The starting design is a 92-residue helical minibinder set against an SGNH hydrolase-type esterase domain-containing protein from Pseudovibrio. All contacts and binding outcomes here are predicted from modeled complexes, with nothing measured.

Target: MKITYDEFLKLARDPSVPEEQLLKYCRVVRHTGAFDIQFQVKPELVEMTEIDEEFENALQIGNWASRIRRYWRFKEAMKDHPERPMLISEGDSWFQFPIIIDDVIDHLSEHYNIYSLGAAGDTAQNMVYGPDRARRREYLSALYDYKDKVSGFLFSAAGNDIIGEDPDTGVAVLFDILQDFNGDINDVDGHINRAAFDEKLAFLKGAYERVISDIRGVSELQNMPVFVHGYDYVFPYKWQGDTRDPLHAAKDEWLGEPLSDRNIPSVLGRKIISAMLDELYAMLDGLAAADANVIVVDCRGAMPNLTDWVDEIHGTSDGFAKVAGRFKMAIDQALVTHGAMT

Starting binder: HRRFFDLSNKDFFRKVIKYAEEYFSDNPELIEEFEEIMEESKDREEFLEKIIDALEEHAEKSDDEDFTDILRILISELEDFLDYVRRRRRRR

Here is the predicted structure of the unmutated complex.
């Protein structure tokens, strides 16, 4: 029996409706571009007018539904569990994977009351400098509104800035960072365009510094812990013995395609990406050295198995639970230091 | 005589207002403001820009955290609508 689109939207915003029930009415649709996950209703189950179809084309239902449902769950948790620390999170798909995967924030929400601002596909560029007034520095507005209640801020950004495409050329940013295979499977550094990668790291460092500076400009937040991470060592598709579904793991080829276009063997490719992540962590460590309340959550090694991953860059729900464990340890340690010693 | 395009715009505006009412059923003054914007607006881009501006003004003036949280969620969604409308205009 079909429901109307208006009835579907009511289900989507209602946090008491399980995600499994929403998924009965939807299919996952991926568009071109990294991390661009979208949902469309099944026409056999949802009655659509022409105006409804126009709304669906404009509406990013996955990100929207996830955000509004998390918001209401956050408000309910603040009432039901006032003893839990309150956190605010901003980030990419590791912090806001719409509907089908329990991400890092979903797992942490069992222990903390989290106001989640993230969006799948979002970049550090957009979160800090983007033209969209609703999303540009949304973290600062939320932190200011909650400055007397918030105990910590979680920030996840960088992946989409590196694996995205240049909008002017259509060329993957990662392709420009990589060099053609030079024949030496042990020469990691020789396959990184140092100028291109250093430019991207410098941009990310500036974006992180702007986020931290914004926060420290609010007097109530001067000592608030800020938790950052540099992801985990990925497995580019196709890995040897790859058990991941090729329809999911290779669909966008965020890593495998640029590596293959440079003729880089997969074992070397993983070493190159891992070295780039190590440099990202070194940059984050520098931020933490400059601000004692910036805490780097080291997620490297949290998801060591192919079965921890659904695709080249996202964990399964169980994989992300392992990452959340790393965050929880860091959060609990920081909050004991700052707030509760008897 | 009505133009076909004008009927489609009014249907769009009413759909957006109905969508917003799910967030603000207890705030009839805000919904009335949206209806005034609908009557003033000549096309979808102008309508969405004016609605977003109005919501931002309310968010800046309010010290009610719950209200401002919901306003910002709606503003974010309407920015997506505005981007969509702008992309379709570029294709014409």
């Amino acid at each position: 029996m079909k429901i109307t689109y208006d009835e579907f939207l009511k289900l989507a915003r209602d946090p008491s409706v399980p995600e499994e029930q929403l998924l009965k009415y939807c299919r996952v649709v991926r568009h071109t571009g990294a991390f661009d996950i979208q949902f469309q209703v099944k026409p056999e189950l949802v009655e659509m007018t022409e105006i409804d179809e126009e709304f669906e084309n404009a509406l990013q239902i996955g990100n929207w539904a996830s955000r509004i449902r998390r918001y209401w769950r956050f408000k309910e948790a603040m009432k039901d569990h006032p003893e839990r620390p309150m956190l605010i999170s901003e980030g990419d798909s590791w912090f806001q994977f719409p509907i089908i995967i329990d991400d890092v924030i979903d797992h942490l929400s069992e222990h903390y009351n989290i106001y989640s601002l993230g969006a799948a596909g979002d970049t550090a560029q957009n979160m800090v400098y983007g033209p969209d007034r609703a999303r540009r520095r949304e973290y600062l507005s939320a932190l200011y509104d909650y400055k007397d209640k918030v105990s910590g801020f979680l920030f996840s950004a960088a992946g989409n800035d590196i694996i995205g495409e240049d909008p002017d050329t259509g060329v993957a940013v990662l392709f420009d960072i990589l060099q053609d295979f030079n024949g030496d499977i042990n020469d990691v550094d020789g396959h990184i365009n140092r100028a291109a990668f250093d430019e991207k790291l410098a941009f990310l460092k500036g974006a992180y510094e702007r986020v931290i500076s914004d926060i420290r400009g609010v007097s109530e937040l001067q000592n608030m812990p800020v938790f950052v991470h540099g992801y985990d060592y990925v497995f580019p598709y196709k890995w040897q013995g790859d058990t991941r579904d090729p329809l999911h793991a290779a669909k966008d080829e965020w890593l495998g395609e640029p590596l293959s276009d440079r003729n880089i063997p997969s074992v070397l490719g993983r070493k190159i990406i891992s070295a780039m992540l190590d440099e990202l962590y070194a940059m984050l460590d520098g931020l933490a050295a400059a601000d004692a309340n910036v805490i780097v959550v080291d997620c490297r090694g949290a998801m060591p198995n192919l079965t921890d991953w659904v695709d080249e860059i996202h964990g399964t729900s169980d994989g992300f639970a392992k990452v959340a464990g790393r965050f929880k340890m860091a959060i609990d340690q920081a909050l004991v230091t700052h707030g509760a010693m008897t | 005589h009505r133009r076909f395009f004008d009927l489609s715009n009014k249907d769009f505006f009413r759909k957006v207002i109905k969508y917003a009412e799910e967030y603000f059923s207890d705030n009839p003054e805000l919904i009335e403001e949206f209806e005034e914007i609908m009557e003033e607006s000549k096309d979808r881009e102008e309508f969405l820009e004016k609605i977003i501006d109005a919501l931002e003004e309310h968010a800046e003036k309010s010290d009610d955290e719950d209200f401002t949280d919901i306003l910002r969620i709606l503003i974010s969604e309407l920015e997506d609508f505005l981007d969509y409308v702008r992309r379709r205009r570029r294709r014409r």

Binder helix 1 lies along the target's Ile51, Phe55 and Trp64. Helix 4 runs from the target's Tyr146, past Tyr71, to Ala58, while helix 3 adds salt bridges. Edits are always to the binder, and each variant is compared with the template, meaning the best design so far.

## Variant 1

Four edits fall in helix 4: Arg72 to His, Ile73 to Leu, Asp80 to Tyr and Phe81 to Tyr. On the target, Arg72 touches Ser141, Ile73 meets Arg67, Ile68 and Tyr71, Asp80 sits near Asp132, and Phe81 covers Phe55, Ala58 and Leu59.

Relative to the template, predicted binding deteriorates. Tyr80 finds the target's Gln60, but His72 makes little contact, Leu73 keeps only Tyr71, and Tyr81 loses Leu59. Poorer hydrophobic packing is a plausible cause.

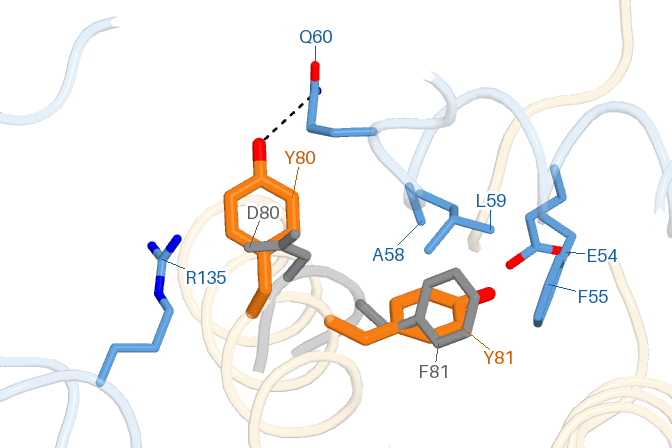
Phe81 to Tyr and Asp80 to Tyr near target Phe55, Ala58, Leu59 and Gln60, with old side chains gray, new ones orange and target residues blue. Only one of the repeated predictions is pictured each time, with dashes for its possible hydrogen bonds; a bond that most other predictions lack is treated as absent in the text.

## Variant 2

The edits are Asp53 to Gln, Glu56 to Trp and Glu65 to Ile. The first two acids, in helix 3, pair with target Arg133, while Glu65 meets Tyr146 and Lys149.

By the model's reckoning, this variant binds about as well as the template. Gln53 hydrogen-bonds to target Arg135, Trp56 touches Ser141, and Ile65 rests against Asp145 and Tyr146. The old salt bridges seem replaceable.

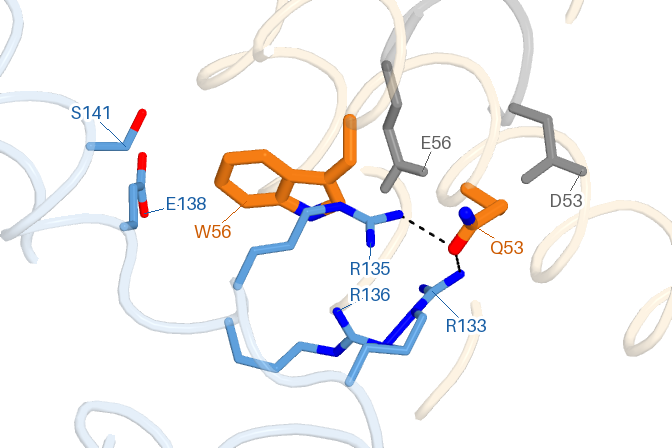
Glu56 to Trp and Asp53 to Gln near target Arg133, Arg135 and Ser141.

## Variant 3

Helix 1 takes Ser8 to Phe, Lys18 to Gln and Tyr19 to Phe. Ser8 has no consistent partner, Lys18 pairs with target Asp6, and Tyr19 touches Leu9 and hydrogen-bonds to Trp64.

The binder ends up with much the same predicted affinity. Gln18 loses its partner, Phe8 reaches target Ile51, and Phe19 nestles against Phe55, Leu59 and Trp64. Nonpolar contact may offset the lost polar bonds.

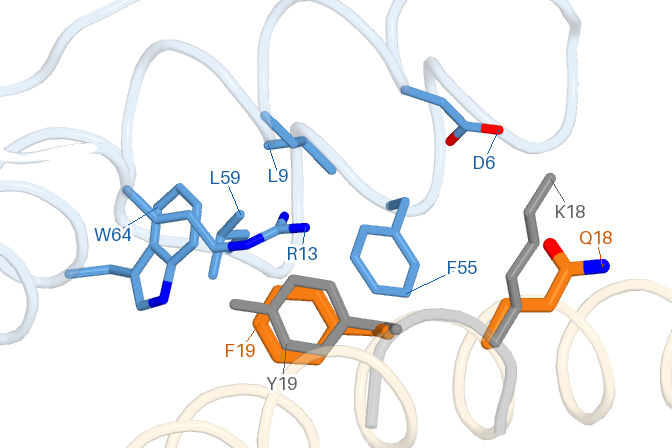
Tyr19 to Phe and Lys18 to Gln near target Asp6, Phe55, Leu59 and Trp64.

## Variant 4

This one combines Glu22 to Asp, Asp80 to Glu, Phe81 to Arg and Tyr84 to Ile. Glu22 pairs with target Arg13, Asp80 neighbors Asp132, and the two rings cover Phe55, Asn57, Ala58 and Leu59.

Against the template, it ranks far lower for predicted binding. Asp22 loses the salt bridge and Glu80 touches target Gln60. Arg81 keeps only Phe55, and Ile84 just grazes Asn57. Removing both rings and putting a charge on a nonpolar patch probably does most of the damage.

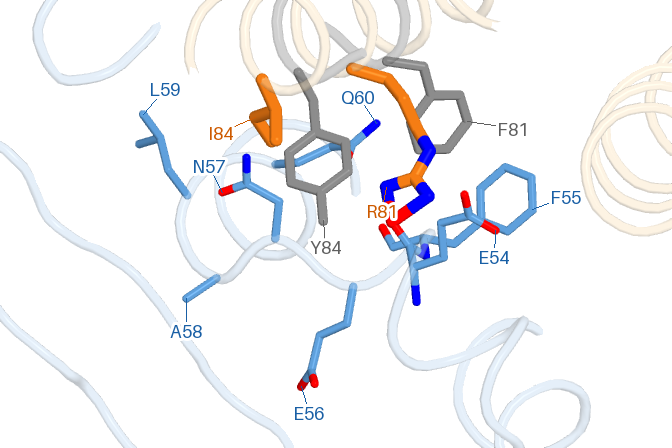
Phe81 to Arg and Tyr84 to Ile near target Phe55, Asn57, Ala58 and Leu59.

## Variant 5

Next come Tyr19 to Met, Asp53 to Ser and Tyr84 to Arg. Their original target partners are Leu9 and Trp64, Arg133, and Asn57 and Ala58, respectively.

With these in the sequence, affinity is expected to be much lower. Met19 touches target Phe55 and Leu59 but misses Trp64, Ser53 has no lasting contact, and Arg84 only brushes Asn57. The missing rings are likelier culprits than Asp53, which variant 2 replaces without predicted cost.

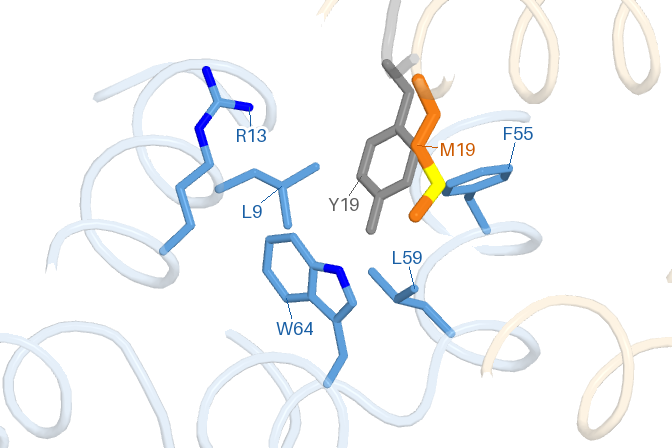
Tyr19 to Met near target Leu9, Phe55, Leu59 and Trp64.

## Variant 6

Helix 4 takes Ile70 to Phe, Arg72 to Gln, Ile75 to Val and Glu77 to Asp. On the target, Ile70 touches Tyr71 and Trp72, Arg72 meets Ser141, Ile75 meets Ala134, and Glu77 lies against Leu59 and Trp64.

Were the binder to take these on, the predicted result would be a loss of binding. Phe70 keeps its partners, Gln72 bonds to the target's Glu138 backbone, and Asp77 bonds to Trp64. However, Val75 loses contact, and binder Ile73 leaves target Ile68, suggesting a looser fit.

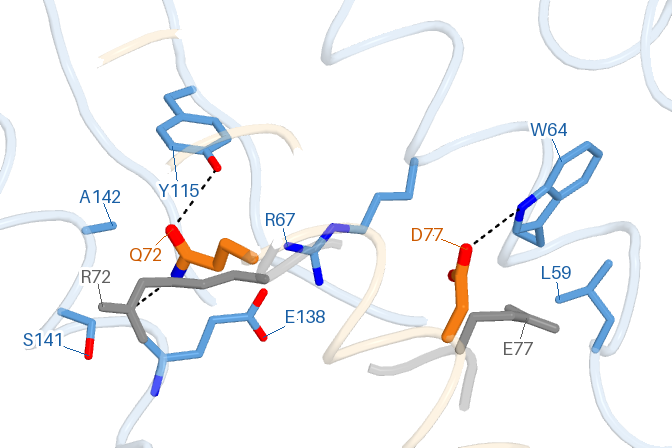
Arg72 to Gln and Glu77 to Asp near target Leu59, Trp64, Glu138 and Ser141.

## Variant 7

The edits are Phe12 to Trp, Arg44 to Gln and Glu79 to Lys. Phe12 skims target Ile51, Arg44 pairs with Glu54, and Glu79 sits beside the similarly charged Asp132.

Predicted binding is essentially unchanged. Gln44 gives up its salt bridge, but Trp12 and binder Arg88 now engage target Glu54, perhaps compensating. Lys79 removes a repulsion yet hardly touches the target's loop.

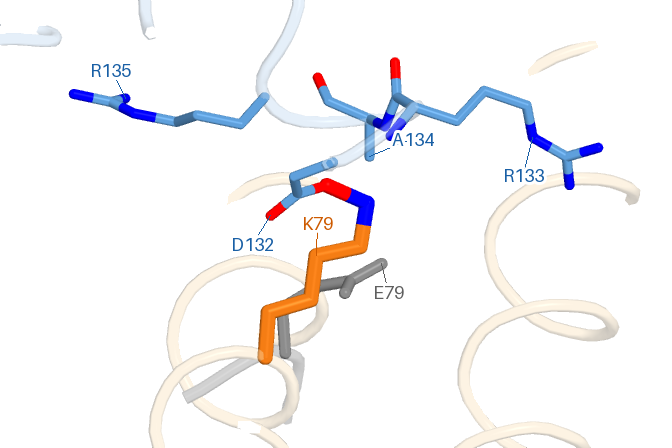
Glu79 to Lys beside target Asp132, Arg133, Ala134 and Arg135.

## Variant 8

This variant carries Asp11 to Trp, Val16 to Ala, Glu65 to Pro and Asp66 to Asn. On the target, Asp11 touches Ile51, Val16 touches Phe55, Glu65 meets Tyr146 and Lys149, and Asp66 pairs with Lys75.

The model rates it a weaker binder than the template. Trp11 finds no stable partner, while Ala16 and Pro65 keep target Phe55 and Tyr146. Asn66 holds Lys75 by only a neutral hydrogen bond. Lost charge pairing could contribute, as could proline's constraint on the helix.

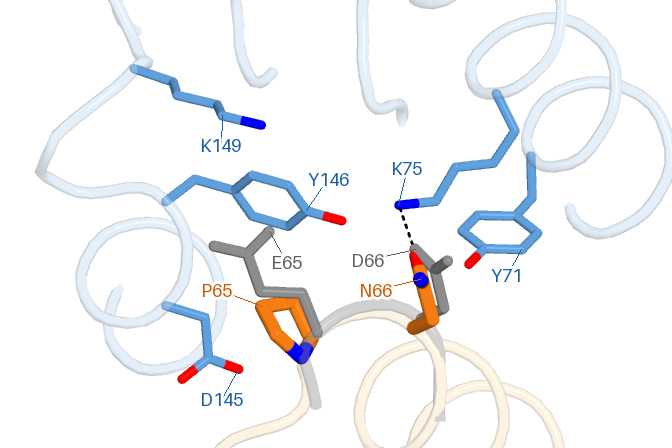
Glu65 to Pro and Asp66 to Asn near target Lys75, Tyr146 and Lys149.

## Variant 9

Here the edits are Phe12 to Ile, Glu65 to Leu and Thr68 to Arg. Phe12 and Thr68 only graze target Ile51 and Asp145, respectively, and Glu65 meets Tyr146 and Lys149.

The binder ends up binding better in the prediction, and this becomes the template. Ile12 sits against target Ile51 and Glu54, Leu65 against Asp145 and Tyr146, and Arg68 forms a salt bridge with Asp145. Binder Arg72 also gains hydrogen bonds to Tyr115 and Ser141. A nonpolar side chain by the tyrosine and a positive one by the aspartate plausibly work together.

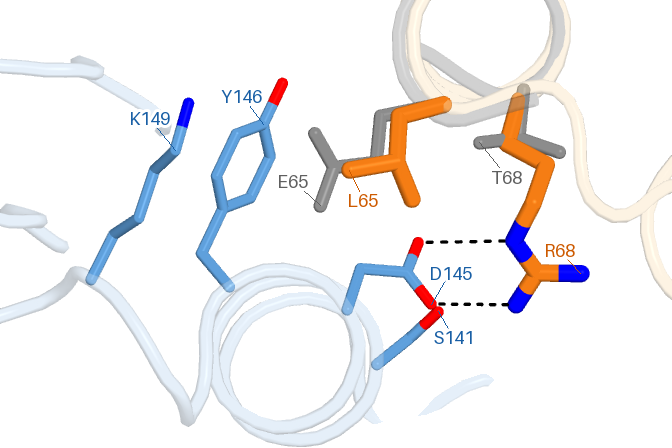
Glu65 to Leu and Thr68 to Arg near target Asp145, Tyr146 and Lys149.

## Variant 10

The edits are Asp66 to Glu, Arg68 to Tyr, Ile70 to Ser and Ile73 to Phe. Asp66 and Arg68 pair with target Lys75 and Asp145, while the isoleucines flank target Tyr71.

This ranks below the new template for predicted binding. Glu66 touches target Trp72, Tyr68 lies against Asp145, and both salt bridges go. Ser70 keeps little contact. Phe73 adds Tyr115, but binder Arg72 loses its hydrogen bonds. The small serine and bulky phenylalanine may both fit poorly.

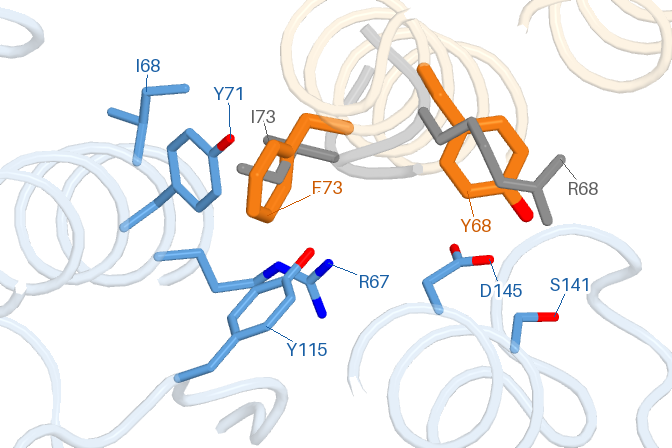
Ile73 to Phe and Arg68 to Tyr near target Arg67, Tyr71, Tyr115 and Asp145.

## Variant 11

This combines Val16 to Tyr, Tyr23 to Arg, Glu79 to Tyr and Tyr84 to Arg. On the target, Val16 touches Phe55, Tyr23 bonds to Trp64, Glu79 meets Asp132, and Tyr84 covers Glu54, Asn57 and Ala58.

Once these are in, predicted affinity is lower. Tyr16 and Tyr79 keep the same partners, Arg23 trades target Trp64 for Ile68, and Arg84 bonds to the Asn57 and Ala58 backbone. Those bonds may not make up for the rings lost at 23 and 84.

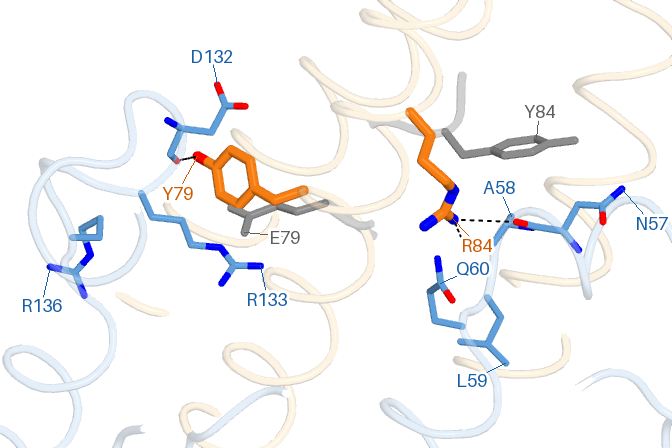
Tyr84 to Arg and Glu79 to Tyr near target Asn57, Ala58, Gln60 and Asp132.

## Variant 12

Helix 4 takes Leu65 to Thr, Asp66 to Phe, Ile73 to Lys and Glu79 to Arg. On the target, Leu65 meets Asp145 and Tyr146, Asp66 pairs with Lys75, Ile73 touches Arg67, Ile68 and Tyr71, and Glu79 neighbors Asp132.

Adopting these would bring a large predicted loss of binding. Thr65 keeps only target Tyr146, Phe66 cannot charge-pair with Lys75, and Arg79 makes little contact. Lys73 is the chief suspect, since it puts a positive charge beside target Arg67 in a formerly hydrophobic contact.

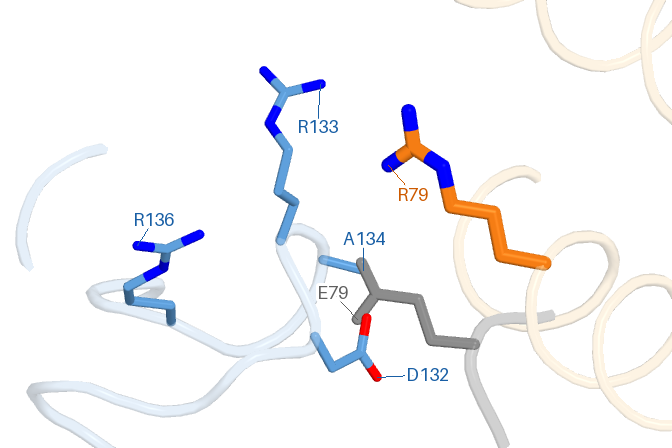
Glu79 to Arg near target Asp132, Arg133 and Ala134.

## Variant 13

The edits are Ile12 to Phe, Arg44 to Pro and Glu79 to Arg. Ile12 touches target Ile51 and Glu54, Arg44 pairs with Glu54, and Glu79 neighbors Asp132.

Computed binding stays about level with the template. Phe12 meets target Phe55, Pro44 loses contact, and Arg79 now forms a salt bridge with Asp132. This suggests that Ile12 is not essential to variant 9's gain, and that Arg79 alone does not explain variant 12.

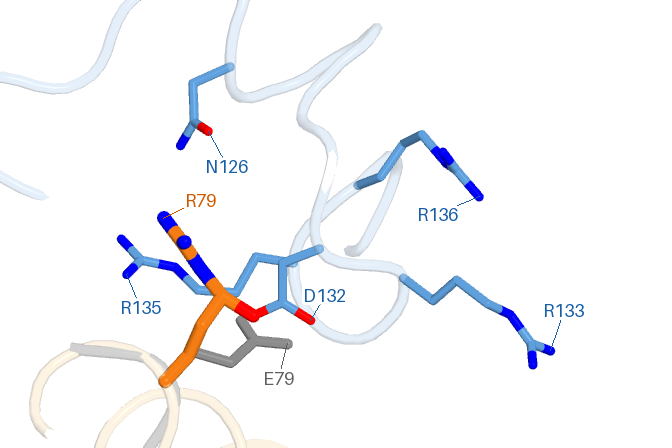
Glu79 to Arg near target Asp132, Arg133 and Arg135.

## Variant 14

This one carries Glu22 to Ser, Ile52 to Val, Asp53 to Tyr and Ser76 to Arg. Glu22 touches target Arg13 and Ser76 grazes Arg67, while the other two lack consistent partners in this template.

The model judges it about as good a binder as the template. Ser22 bonds to target Arg13, and Val52 and Tyr53 add little. Arg76 pairs with target Asp122 and Glu138 but also approaches Arg67 and Arg135, so attraction and repulsion may cancel.

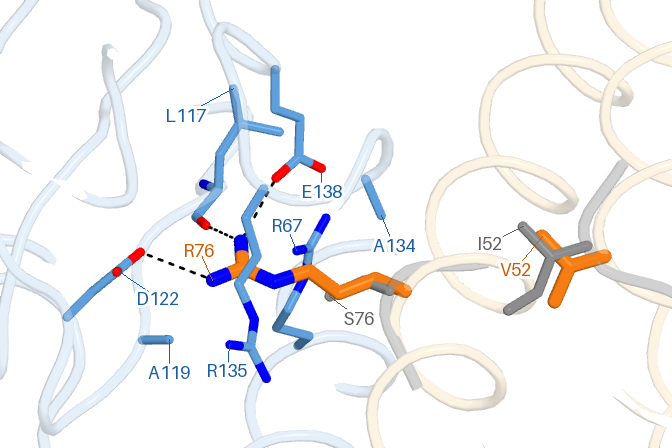
Ser76 to Arg and Ile52 to Val, with target Arg67, Asp122, Arg135 and Glu138.

## Variant 15

The edits are Tyr19 to Phe, Tyr23 to Phe, Asp66 to Glu and Glu77 to Ala. Both tyrosines and Glu77 hydrogen-bond to target Trp64, and Asp66 pairs with Lys75.

The binder comes out with better predicted binding, and this becomes the template. Phe19, Phe23 and Ala77 surround target Trp64 with nonpolar groups, also reaching Phe55, Leu59 and Ile68. Glu66 keeps the Lys75 salt bridge and adds Tyr71 and Trp72. Burying fewer polar groups around Trp64 probably helps, though no edit is isolated, and Phe19 and Glu66 each appear earlier in variants that bring no gain.

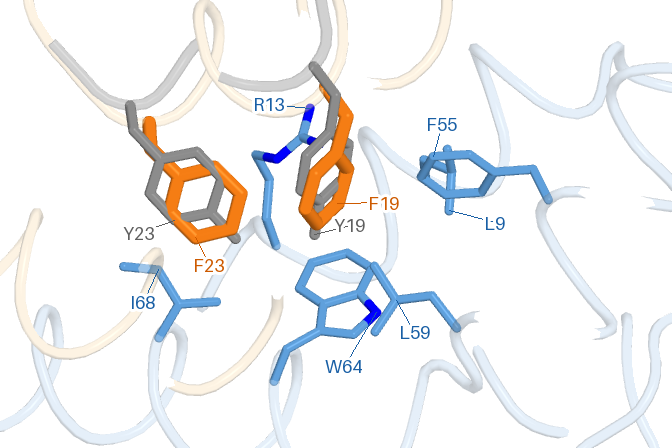
Tyr19 to Phe and Tyr23 to Phe near target Phe55, Leu59, Trp64 and Ile68.

## Variant 16

Next are Ile12 to Leu, Glu22 to Gln, Arg68 to Val and Tyr84 to Phe. On the target, Ile12 touches Ile51 and Glu54, Glu22 meets Arg13, Arg68 pairs with Asp145, and Tyr84 covers Asn57 and Ala58.

It ranks about equal to the template for predicted binding. Leu12 keeps target Glu54, Gln22 bonds to Arg13, and Phe84 retains both partners, suggesting that the ring matters more than the hydroxyl. Val68 loses the salt bridge, which is therefore either dispensable or compensated elsewhere.

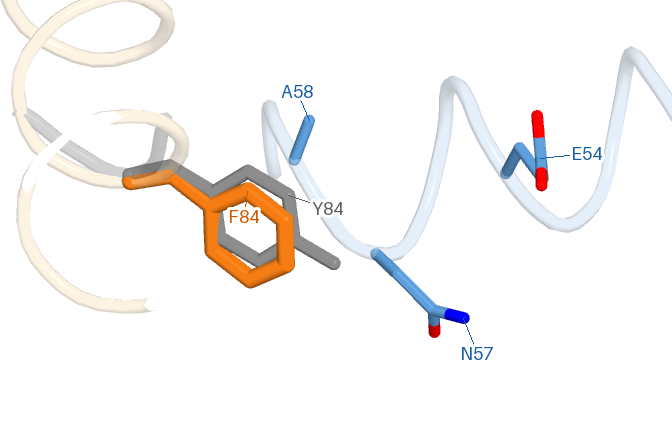
Tyr84 to Phe near target Glu54, Asn57 and Ala58.

## Variant 17

The edits are Ser8 to Leu, Glu22 to Gly and Ser76 to Glu. Ser8 has no regular partner, Glu22 touches target Arg13, and Ser76 skims Arg67 and Arg135.

With these in place, expected affinity is about the same. Leu8 brushes target Ile51, and Gly22 bonds to Arg13 through its backbone. Glu76 pairs with both Arg67 and Arg135, but it sits near Glu138, and binder Arg72 loses its hydrogen bonds to Tyr115 and Ser141. The effects may again cancel.

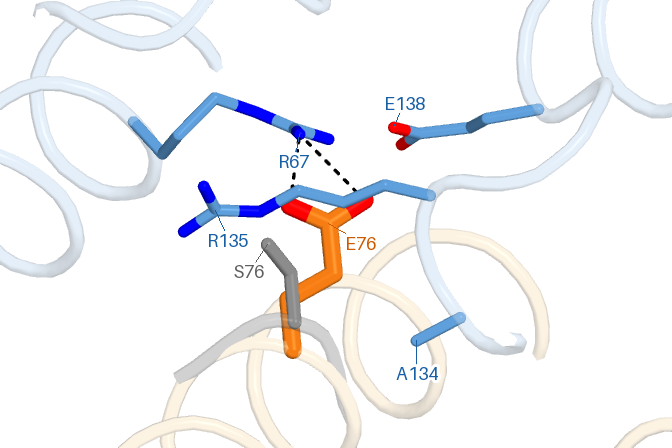
Ser76 to Glu near target Arg67, Ala134, Arg135 and Glu138.

## The final design

The best design is variant 15, which carries Ile12, Leu65 and Arg68 from variant 9 and adds Phe19, Phe23, Glu66 and Ala77. It is predicted to bind far better than the start, with a confidently modeled interface.

Final binder: HRRFFDLSNKDIFRKVIKFAEEFFSDNPELIEEFEEIMEESKDREEFLEKIIDALEEHAEKSDDLEFRDILRILISALEDFLDYVRRRRRRR

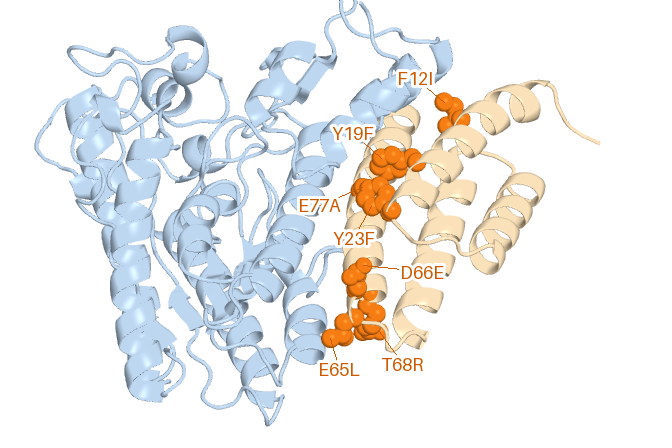
The whole final complex, with the target pale blue, the binder pale orange and side chains that differ from the start as orange spheres.

## What the target wants

The predictions favor nonpolar cover for the target's patch from Phe55 to Trp72: Phe at binder positions 19, 23 and 81, Ala at 77, Ile at 70 and 73, and Tyr or Phe at 84. Around it, they favor Leu65 by target Tyr146, Glu66 by Lys75, and Arg72 by Tyr115 and Ser141. Arg68 suits target Asp145 but appears replaceable. Binder Lys15 and Asp69 also make extensive contacts, though neither is ever edited.

Binder positions 8, 12, 22, 44, 53, 76 and 79 seem tolerant, and new salt bridges at 76 or 79 bring no net predicted gain. Since edits always come in groups, each preference is an inference. The predictions argue most clearly against positive charge at 73, 81 or 84, and against giving up the aromatic rings that cover the target's hydrophobic patch.